The target was gluconokinase from Rhizobiaceae, an enzyme that phosphorylates gluconate.

Target sequence: MVLMGVAGCGKSSVGAALARRIGAVYVDGDDLHPTANIAKMSRGIPLSDEDRWPWLTRVGEALSAGPGPTIIGCSALKRAYRDHITSVVGATVTFIHLVGSVEVIEKRMKAREGHFMPPALLASQFATLEPPGSDENAISVDIDQPLEAVVESIANQLGGTGR

Starting minibinder sequence: GEALEELLKRGVSEENAEEFFKIYDKFADDVEKTDSPQEVLRLYYKFRKQMSKLMGPEYGEDIGDIMSQFPGEYKELKEDLKEEVREWKRRRQ

The two are predicted to dock like this:
């Protein structure tokens, strides 16, 4: 499973809680970047899509590497990125879209000292987002509710979907 | 101050709160001193990674994807960072 959505939507918090709820392992997709990507970002150089494909390949490989269910936090904002991950797995991948407005995400980030997101970067994320289409294997959940409610909503939808 | 009280309520040790202020104060000073677009992005990346290490992985979440979506049009980013620095200094008092 991939937890997807714009930056600041709560992938780490939701991912950790969901993993405990359903007996899965949570992996932060940012931990899967090749060393070359880390070096570019450390120098303040933006990644290109060419940099991103090896990273998204590692995301797909990590989804199928373990003995049990794995949840990976990855923004996966474009359809092409989600298709790439799915093709690497070679089987059905469930995408869980954490949905929130700019206002909700900004408010949540401001509530935590040191969790700062520049508005220009957040706006770029929303401009990039291609919400999953009805032909994709995806569920959506609104983040404007308590963490426990978000997790239960996901678990219920997975039970209804994963039959 | 108010920032310290919030950190302590969240269970952050006094030692880690001191390191938090050190990181944030350094970030604030560096942002005010630079106009370079690559340096602004580097400072923001460094800040997020330091906070992730100190405060938890959610603080550094998506930094790679965020930076890849910002290909050098930095004026708005710099103004956003300067505004955050001003707000930090108010909250720090």
């Amino acid at each position: 499973m991939v937890l997807m959505g714009v930056a600041g939507c709560g992938k780490s918090s939701v991912g950790a809680a969901l993993a405990r709820r359903i007996g899965a392992v949570y992996v932060d997709g940012d931990d899967l970047h090749p060393t070359a990507n880390i070096a570019k970002m450390s120098r303040g150089i933006p990644l290109s899509d060419e940099d991103r494909w090896p990273w998204l390949t590692r995301v797909g490989e990590a989804l199928s590497a373990g003995p049990g269910p794995t949840i990976i936090g990855c923004s996966a904002l474009k359809r092409a990125y989600r298709d790439h991950i799915t093709s690497v797995v070679g089987a059905t991948v469930t995408f869980i879209h954490l949905v929130g407005s700019v206002e909700v995400i900004e408010k949540r980030m401001k509530a935590r000292e040191g969790h700062f997101m520049p508005p220009a970067l957040l706006a770029s994320q929303f401009a990039t987002l291609e919400p999953p289409g009805s032909d994709e294997n995806a569920i959506s959940v609104d983040i404007d509710q308590p963490l426990e409610a978000v997790v239960e909503s996901i678990a219920n939808q997975l039970g209804g979907t994963g039959r | 101050g108010e920032a310290l009280e919030e950190l302590l309520k969240r269970g952050v040790s006094e030692e880690n709160a001191e390191e938090f202020f050190k990181i944030y104060d350094k970030f604030a000073d560096d942002v005010e001193k630079t106009d370079s677009p690559q340096e602004v992005l580097r400072l923001y990346y460094k800040f997020r990674k330091q906070m992730s290490k100190l405060m938890g992985p959610e603080y550094g979440e998506d930094i790679g994807d965020i930076m890849s979506q910002f290909p050098g049009e930095y004026k708005e980013l710099k103004e956003d960072l300067k505004e955050e620095v001003r707000e930090w200094k108010r909250r720090r008092q």

The site consisted mainly of target loops and helices. It included a polar patch around Lys11, Ser12 and Asp30, the segment from Met41 to Leu47, and a loop from Arg112 to Pro118 leading into a helix bearing Ala120, Leu121 and Ser124. All structures and effects on binding were computed predictions, not measurements.

## Variant 1: L41N+F47Y

In binder helix 3, Leu41 rested against target Gly44 and Pro46, while Phe47 grazed Gly114 and Phe116. The substitutions weakened predicted binding, so the starting design remained the template, the base for further changes. Asn41 hydrogen-bonded to target Thr35, Tyr47 made no steady contact, and the binder shifted. Lost nonpolar packing may explain the decline, but neither substitution was tested alone.

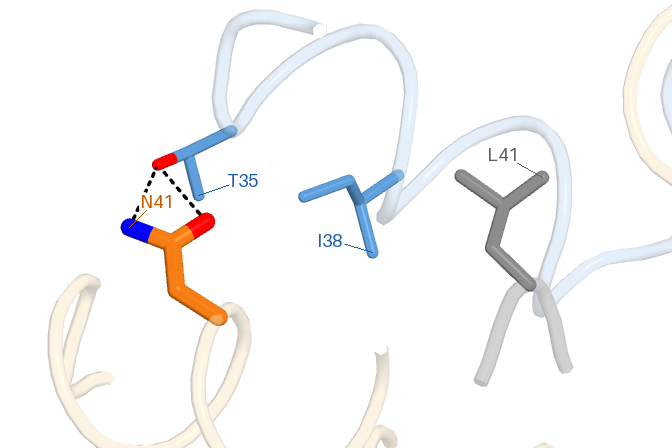
L41N near target Thr35 and Ile38, with the old binder overlaid on the new pose (old side chain gray, new orange, target residues blue). Throughout, dashed lines are the polar contacts of just the one model drawn; only those that persist from model to model count as bonds in the text.

## Variant 2: E73V

Glu73, in binder helix 5, had no stable target contact. The variant was predicted to gain affinity and became the template. Val73 lightly touched target Ala120, Leu121 and Ser124, and binder Gln69 gained a hydrogen bond to Gln125. A small nonpolar group probably suited this uncharged surface better than a carboxylate.

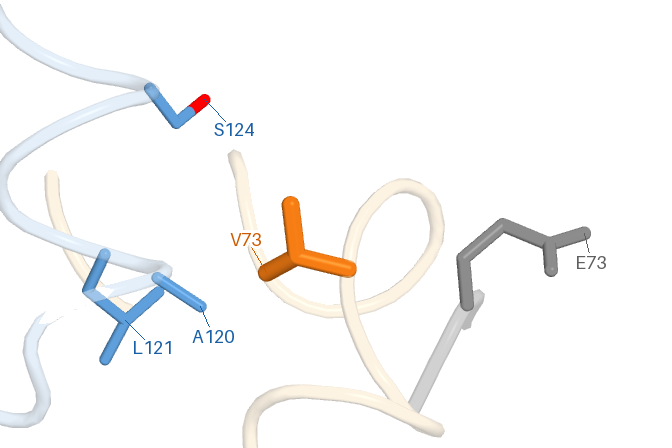
E73V beside target Ala120, Leu121 and Ser124.

## Variant 3: R10Q

Arg10, in binder helix 1, lay against target Arg112. The variant was modelled as about as good a binder as the template and was not retained. Gln10 kept that contact and hydrogen-bonded to the target Glu113 backbone. The new bond and the removal of a like charge apparently counted for little.

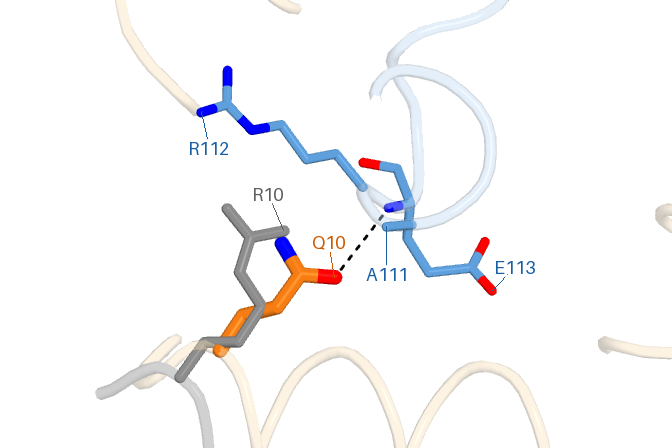
R10Q beside target Ala111, Arg112 and Glu113.

## Variant 4: L41Q+Q69L

Binder Leu41 contacted target Gly44 and Pro46, while loop residue Gln69 hydrogen-bonded to target Gln125 and Thr128. The variant was expected to bind far less tightly than the template. In a different pose, Gln41 bonded to target Thr35 and the His33 backbone, and Leu69 touched only Gln125. Both substitutions plausibly mismatched their surroundings, one adding polarity at a nonpolar contact and the other removing hydrogen bonds.

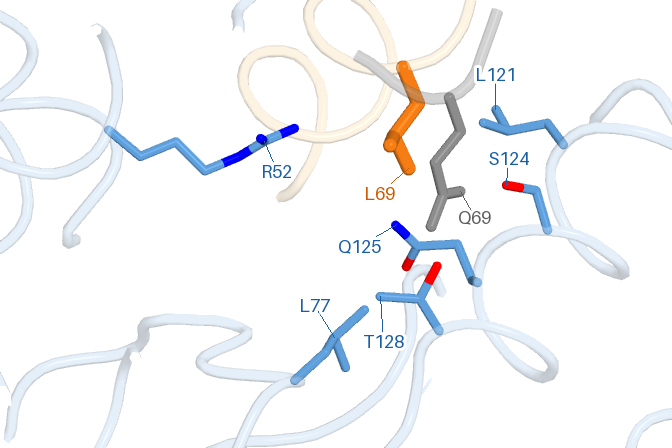
Q69L near target Ser124, Gln125 and Thr128.

## Variant 5: M55I+L77I

Met55 in binder helix 3 brushed target Glu113, and Leu77 in helix 5 sat against Pro118 and Leu121. The computed effect was inconsequential, and the template stood. Ile55 made no steady contact, while Ile77 kept both partners, suggesting that either aliphatic side chain fitted there.

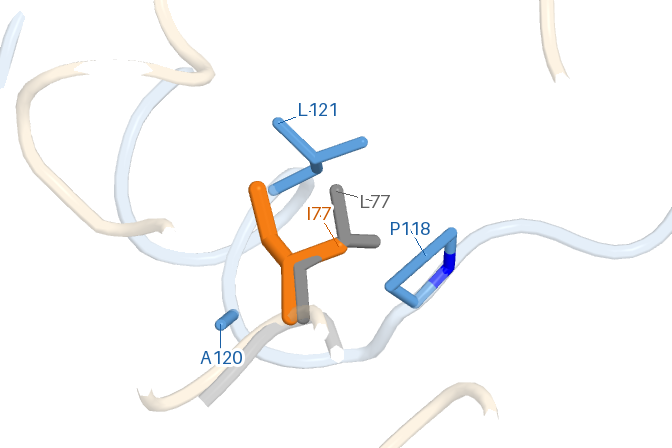
L77I beside target Pro118, Ala120 and Leu121.

## Variant 6: E6L+E61Q

Glu6 in binder helix 1 grazed target Glu113, and loop residue Glu61 hydrogen-bonded to target Ser12. Predicted affinity fell sharply. The binder shifted, with Leu6 meeting target Pro119 and Gln61 adding bonds to Tyr26 and Asp28. Packing lost at target Glu113 and Gly114 may have outweighed these gains, though neither substitution could be singled out.

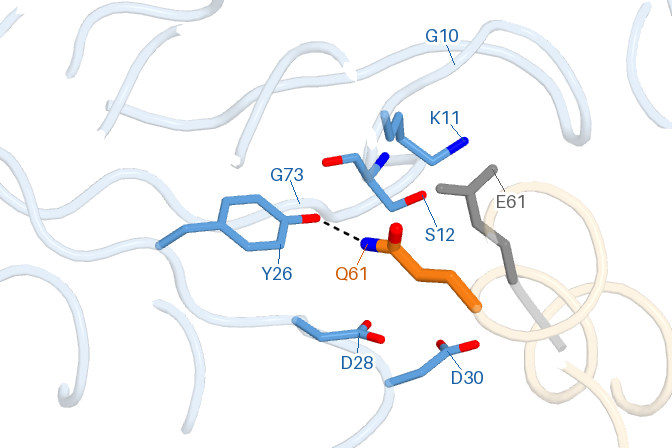
E61Q near target Ser12, Tyr26 and Asp28.

## Variant 7: M67F

Met67, in binder helix 4, lay against target Met41 and Gly44. The substitution rendered predicted binding much weaker. Phe67 kept only the Met41 contact, and the binder adopted another pose. In this template, a rigid ring may not have fitted where flexible methionine did.

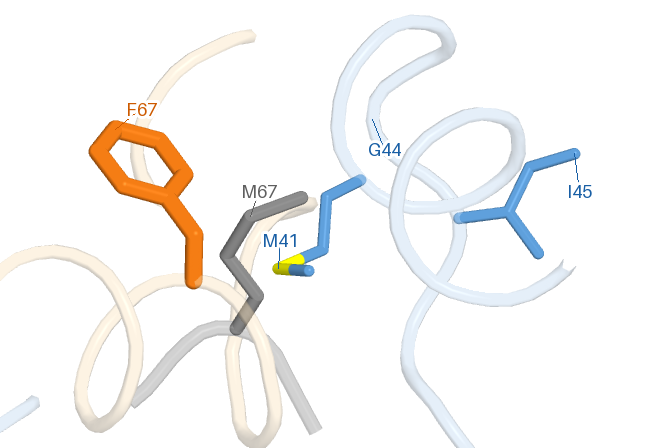
M67F beside target Met41, Gly44 and Ile45.

## Variant 8: Y59N

Binder loop residue Tyr59 hydrogen-bonded to the target Glu113 backbone and covered Gly114 and His115. The variant was predicted to lose affinity. Asn59 kept the backbone bond and added one to His115, but lost Gly114 as the pose changed. Hydrogen bonding apparently could not replace the ring's broad packing surface.

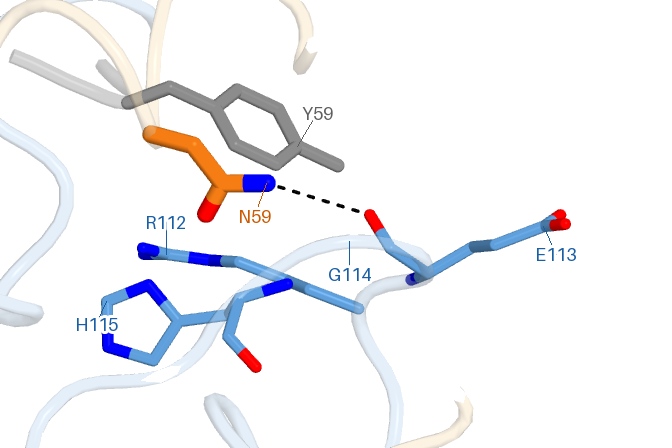
Y59N beside target Glu113, Gly114 and His115.

## Variant 9: R42Y

Arg42, in binder helix 3, rested on target Arg43. The variant was modelled as a worse binder than the template. Tyr42 contacted target Ser42 instead, and binder Asp65 lost its salt bridge to Arg52. The ring may have disturbed polar contacts beyond its own position.

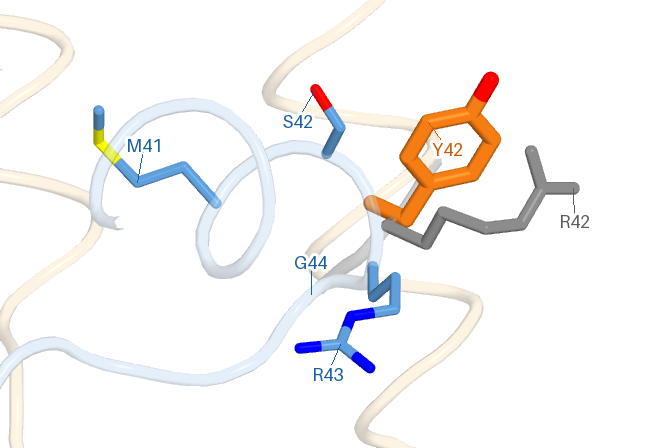
R42Y beside target Ser42 and Arg43.

## Variant 10: E6D+E58F+E76R+L77F

Binder Glu6 and Glu76 lightly touched target Glu113 and Ala120, respectively. Loop residue Glu58 bonded through its backbone to target His115, and binder Leu77 met Pro118 and Leu121. The variant was expected to bind much less tightly than the template. Asp6 and Arg76 had no steady partners, Phe58 met target Arg112, and Phe77 met Phe116 and Pro118. The added bulk may have caused the accompanying shift in pose, but individual effects were unresolved.

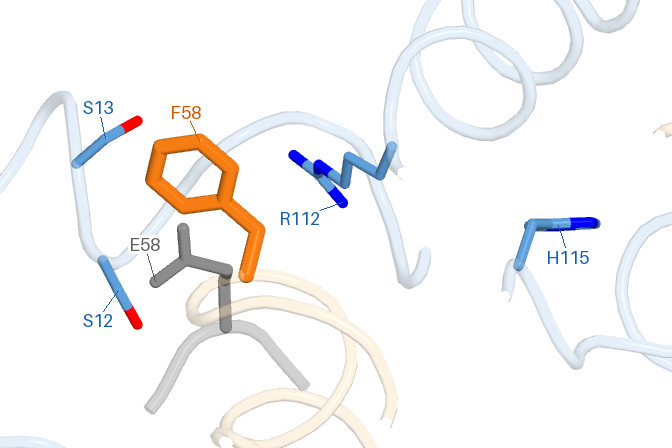
E58F near target Ser12, Arg112 and His115.

## Variant 11: R10Q+F70P+K75E+L77I

Binder Arg10 contacted target Arg112, and Leu77 contacted Pro118 and Leu121. Phe70, in a binder loop, grazed Leu121, while Lys75 in helix 5 had no steady partner. The computed effect was beneficial, and this variant became the template. Gln10 added a bond to the target Glu113 backbone, Pro70 brushed Ser124, Glu75 remained unengaged, and Ile77 kept both partners. Binder Asp62 gained a hydrogen bond to target Gly8, and the binder backbone at Ile63 and Gly64 bonded to Asp30. Since R10Q and L77I had appeared in neutral variants, loop stiffening by proline or the charge reversal may have contributed, although neither was isolated.

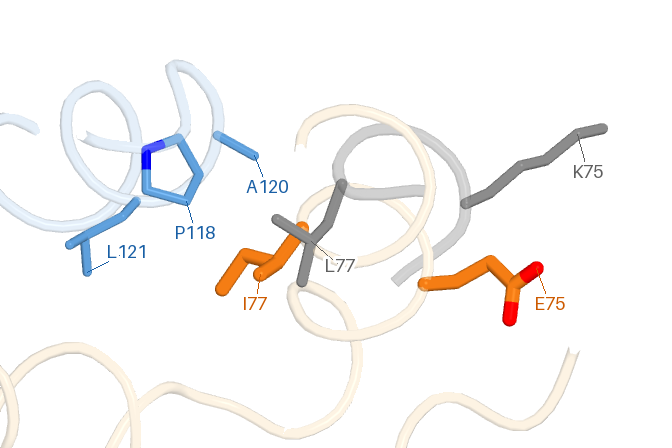
L77I+K75E with target Pro118, Ala120 and Leu121.

## Variant 12: R42K+E76D

Binder Arg42 lay on target Arg43, and Glu76 in helix 5 skimmed Ala120. Predicted affinity stayed about the same, so the template was kept. Lys42 and Asp76 reproduced those contacts, as might be expected of substitutions that preserved charge.

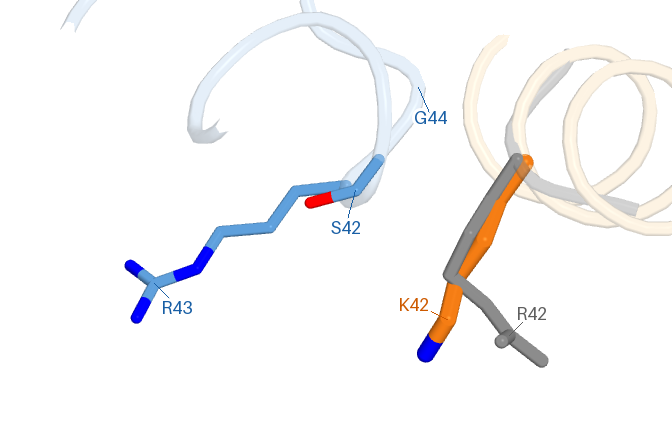
R42K beside target Ser42, Arg43 and Gly44.

## Variant 13: I66V+M67F

In binder helix 4, Ile66 rested on target Leu121, while Met67 contacted Met41 and Gly44 and shared a backbone hydrogen bond with Leu47. The pair rendered predicted binding stronger and was carried into the template. Val66 only grazed Leu121, whereas Phe67 kept methionine's contacts and added target Pro46. Because M67F alone had been strongly unfavorable, the smaller neighbor may have made room for the ring. However, the template had also acquired four substitutions in between, so I66V could not be given sole credit.

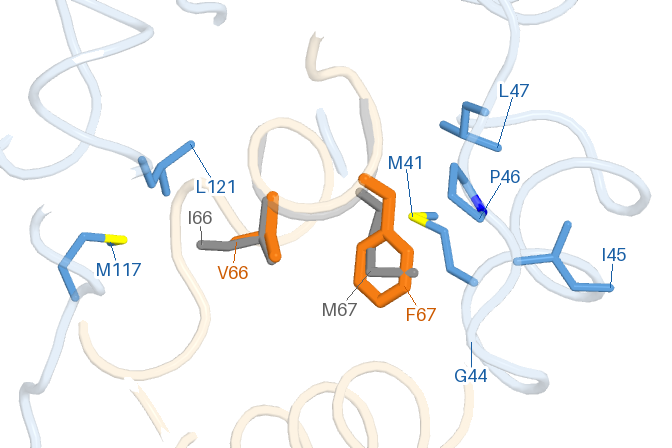
I66V+M67F near target Met41, Gly44, Pro46, Leu47 and Leu121.

## Variant 14: R48K+V66D

Arg48 in binder helix 3 lightly touched target Phe116 and Met117, as Val66 did Leu121. The variant was predicted to lose affinity. Lys48 had no steady contact, and Asp66 lay against Leu121. Placing a carboxylate on a hydrophobic side chain was a likely cost, although R48K may have contributed.

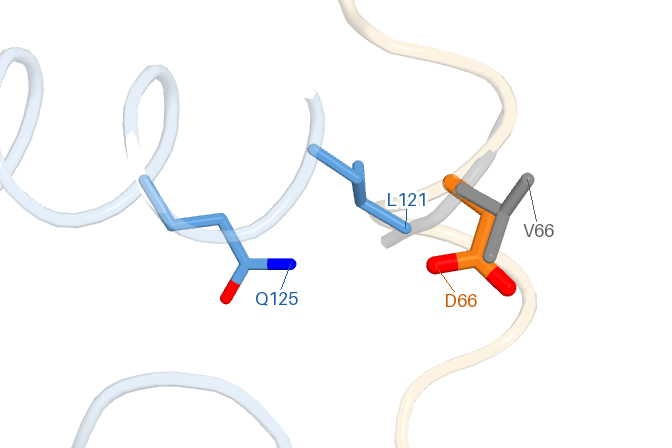
V66D beside target Leu121 and Gln125.

## Variant 15: E61Y+D62L

In the binder loop before helix 4, Glu61 hydrogen-bonded to target Ser12, while Asp62 formed a salt bridge with Lys11 and bonded to the Gly8 backbone. The variant was modelled as a poorer binder than the template. Tyr61 spread across target Lys11, Ser12, Tyr26, Asp28 and Gly73, but Leu62 lost the salt bridge and the Gly8 bond. Broader packing apparently did not compensate at this polar patch.

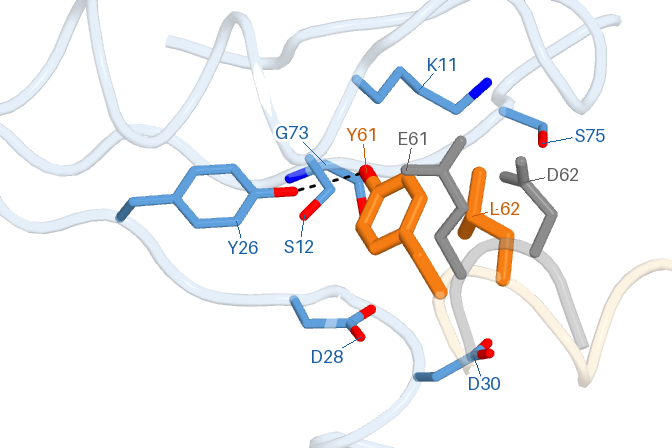
E61Y+D62L near target Lys11, Ser12, Tyr26, Asp28 and Asp30.

## Final design and target preferences

The best design was variant 13, which carried R10Q+I66V+M67F+F70P+E73V+K75E+L77I. It was predicted to bind far better than the starting design, with a confidently modelled interface.

Final sequence: GEALEELLKQGVSEENAEEFFKIYDKFADDVEKTDSPQEVLRLYYKFRKQMSKLMGPEYGEDIGDVFSQPPGVYEEIKEDLKEEVREWKRRRQ

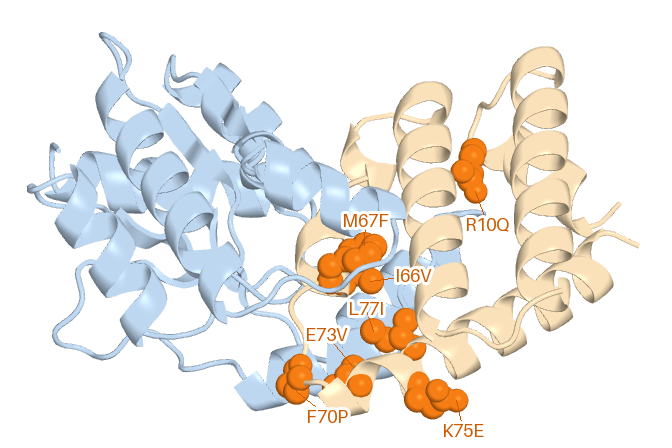
The final complex, with the target pale blue, the binder pale orange and side chains differing from the start shown as orange spheres.

The predictions favored compact nonpolar binder residues facing target Pro118 to Ser124: valine at 73, and leucine or isoleucine at 77. Against target Met41 to Leu47, they favored binder Leu41, arginine or lysine at 42, and Phe67, the last only alongside Val66 in the later template. The target loop around Gly114 suited an aromatic residue at binder position 59, while the polar patch suited acidic binder Glu61 and Asp62. Binder Phe20, Tyr44, Tyr45, Asp80 and Leu81 also carried the interface but were never varied.

The predictions disfavored asparagine at binder position 59 and tyrosine at 42. On the weaker evidence of combined substitutions, they also disfavored amides at 41, aspartate at 66, leucine at 69 and removal of the acids at 58, 61 and 62. Every variant that moved the binder lost predicted affinity despite forming new contacts, so the favored changes were those that refined the fit within the existing pose.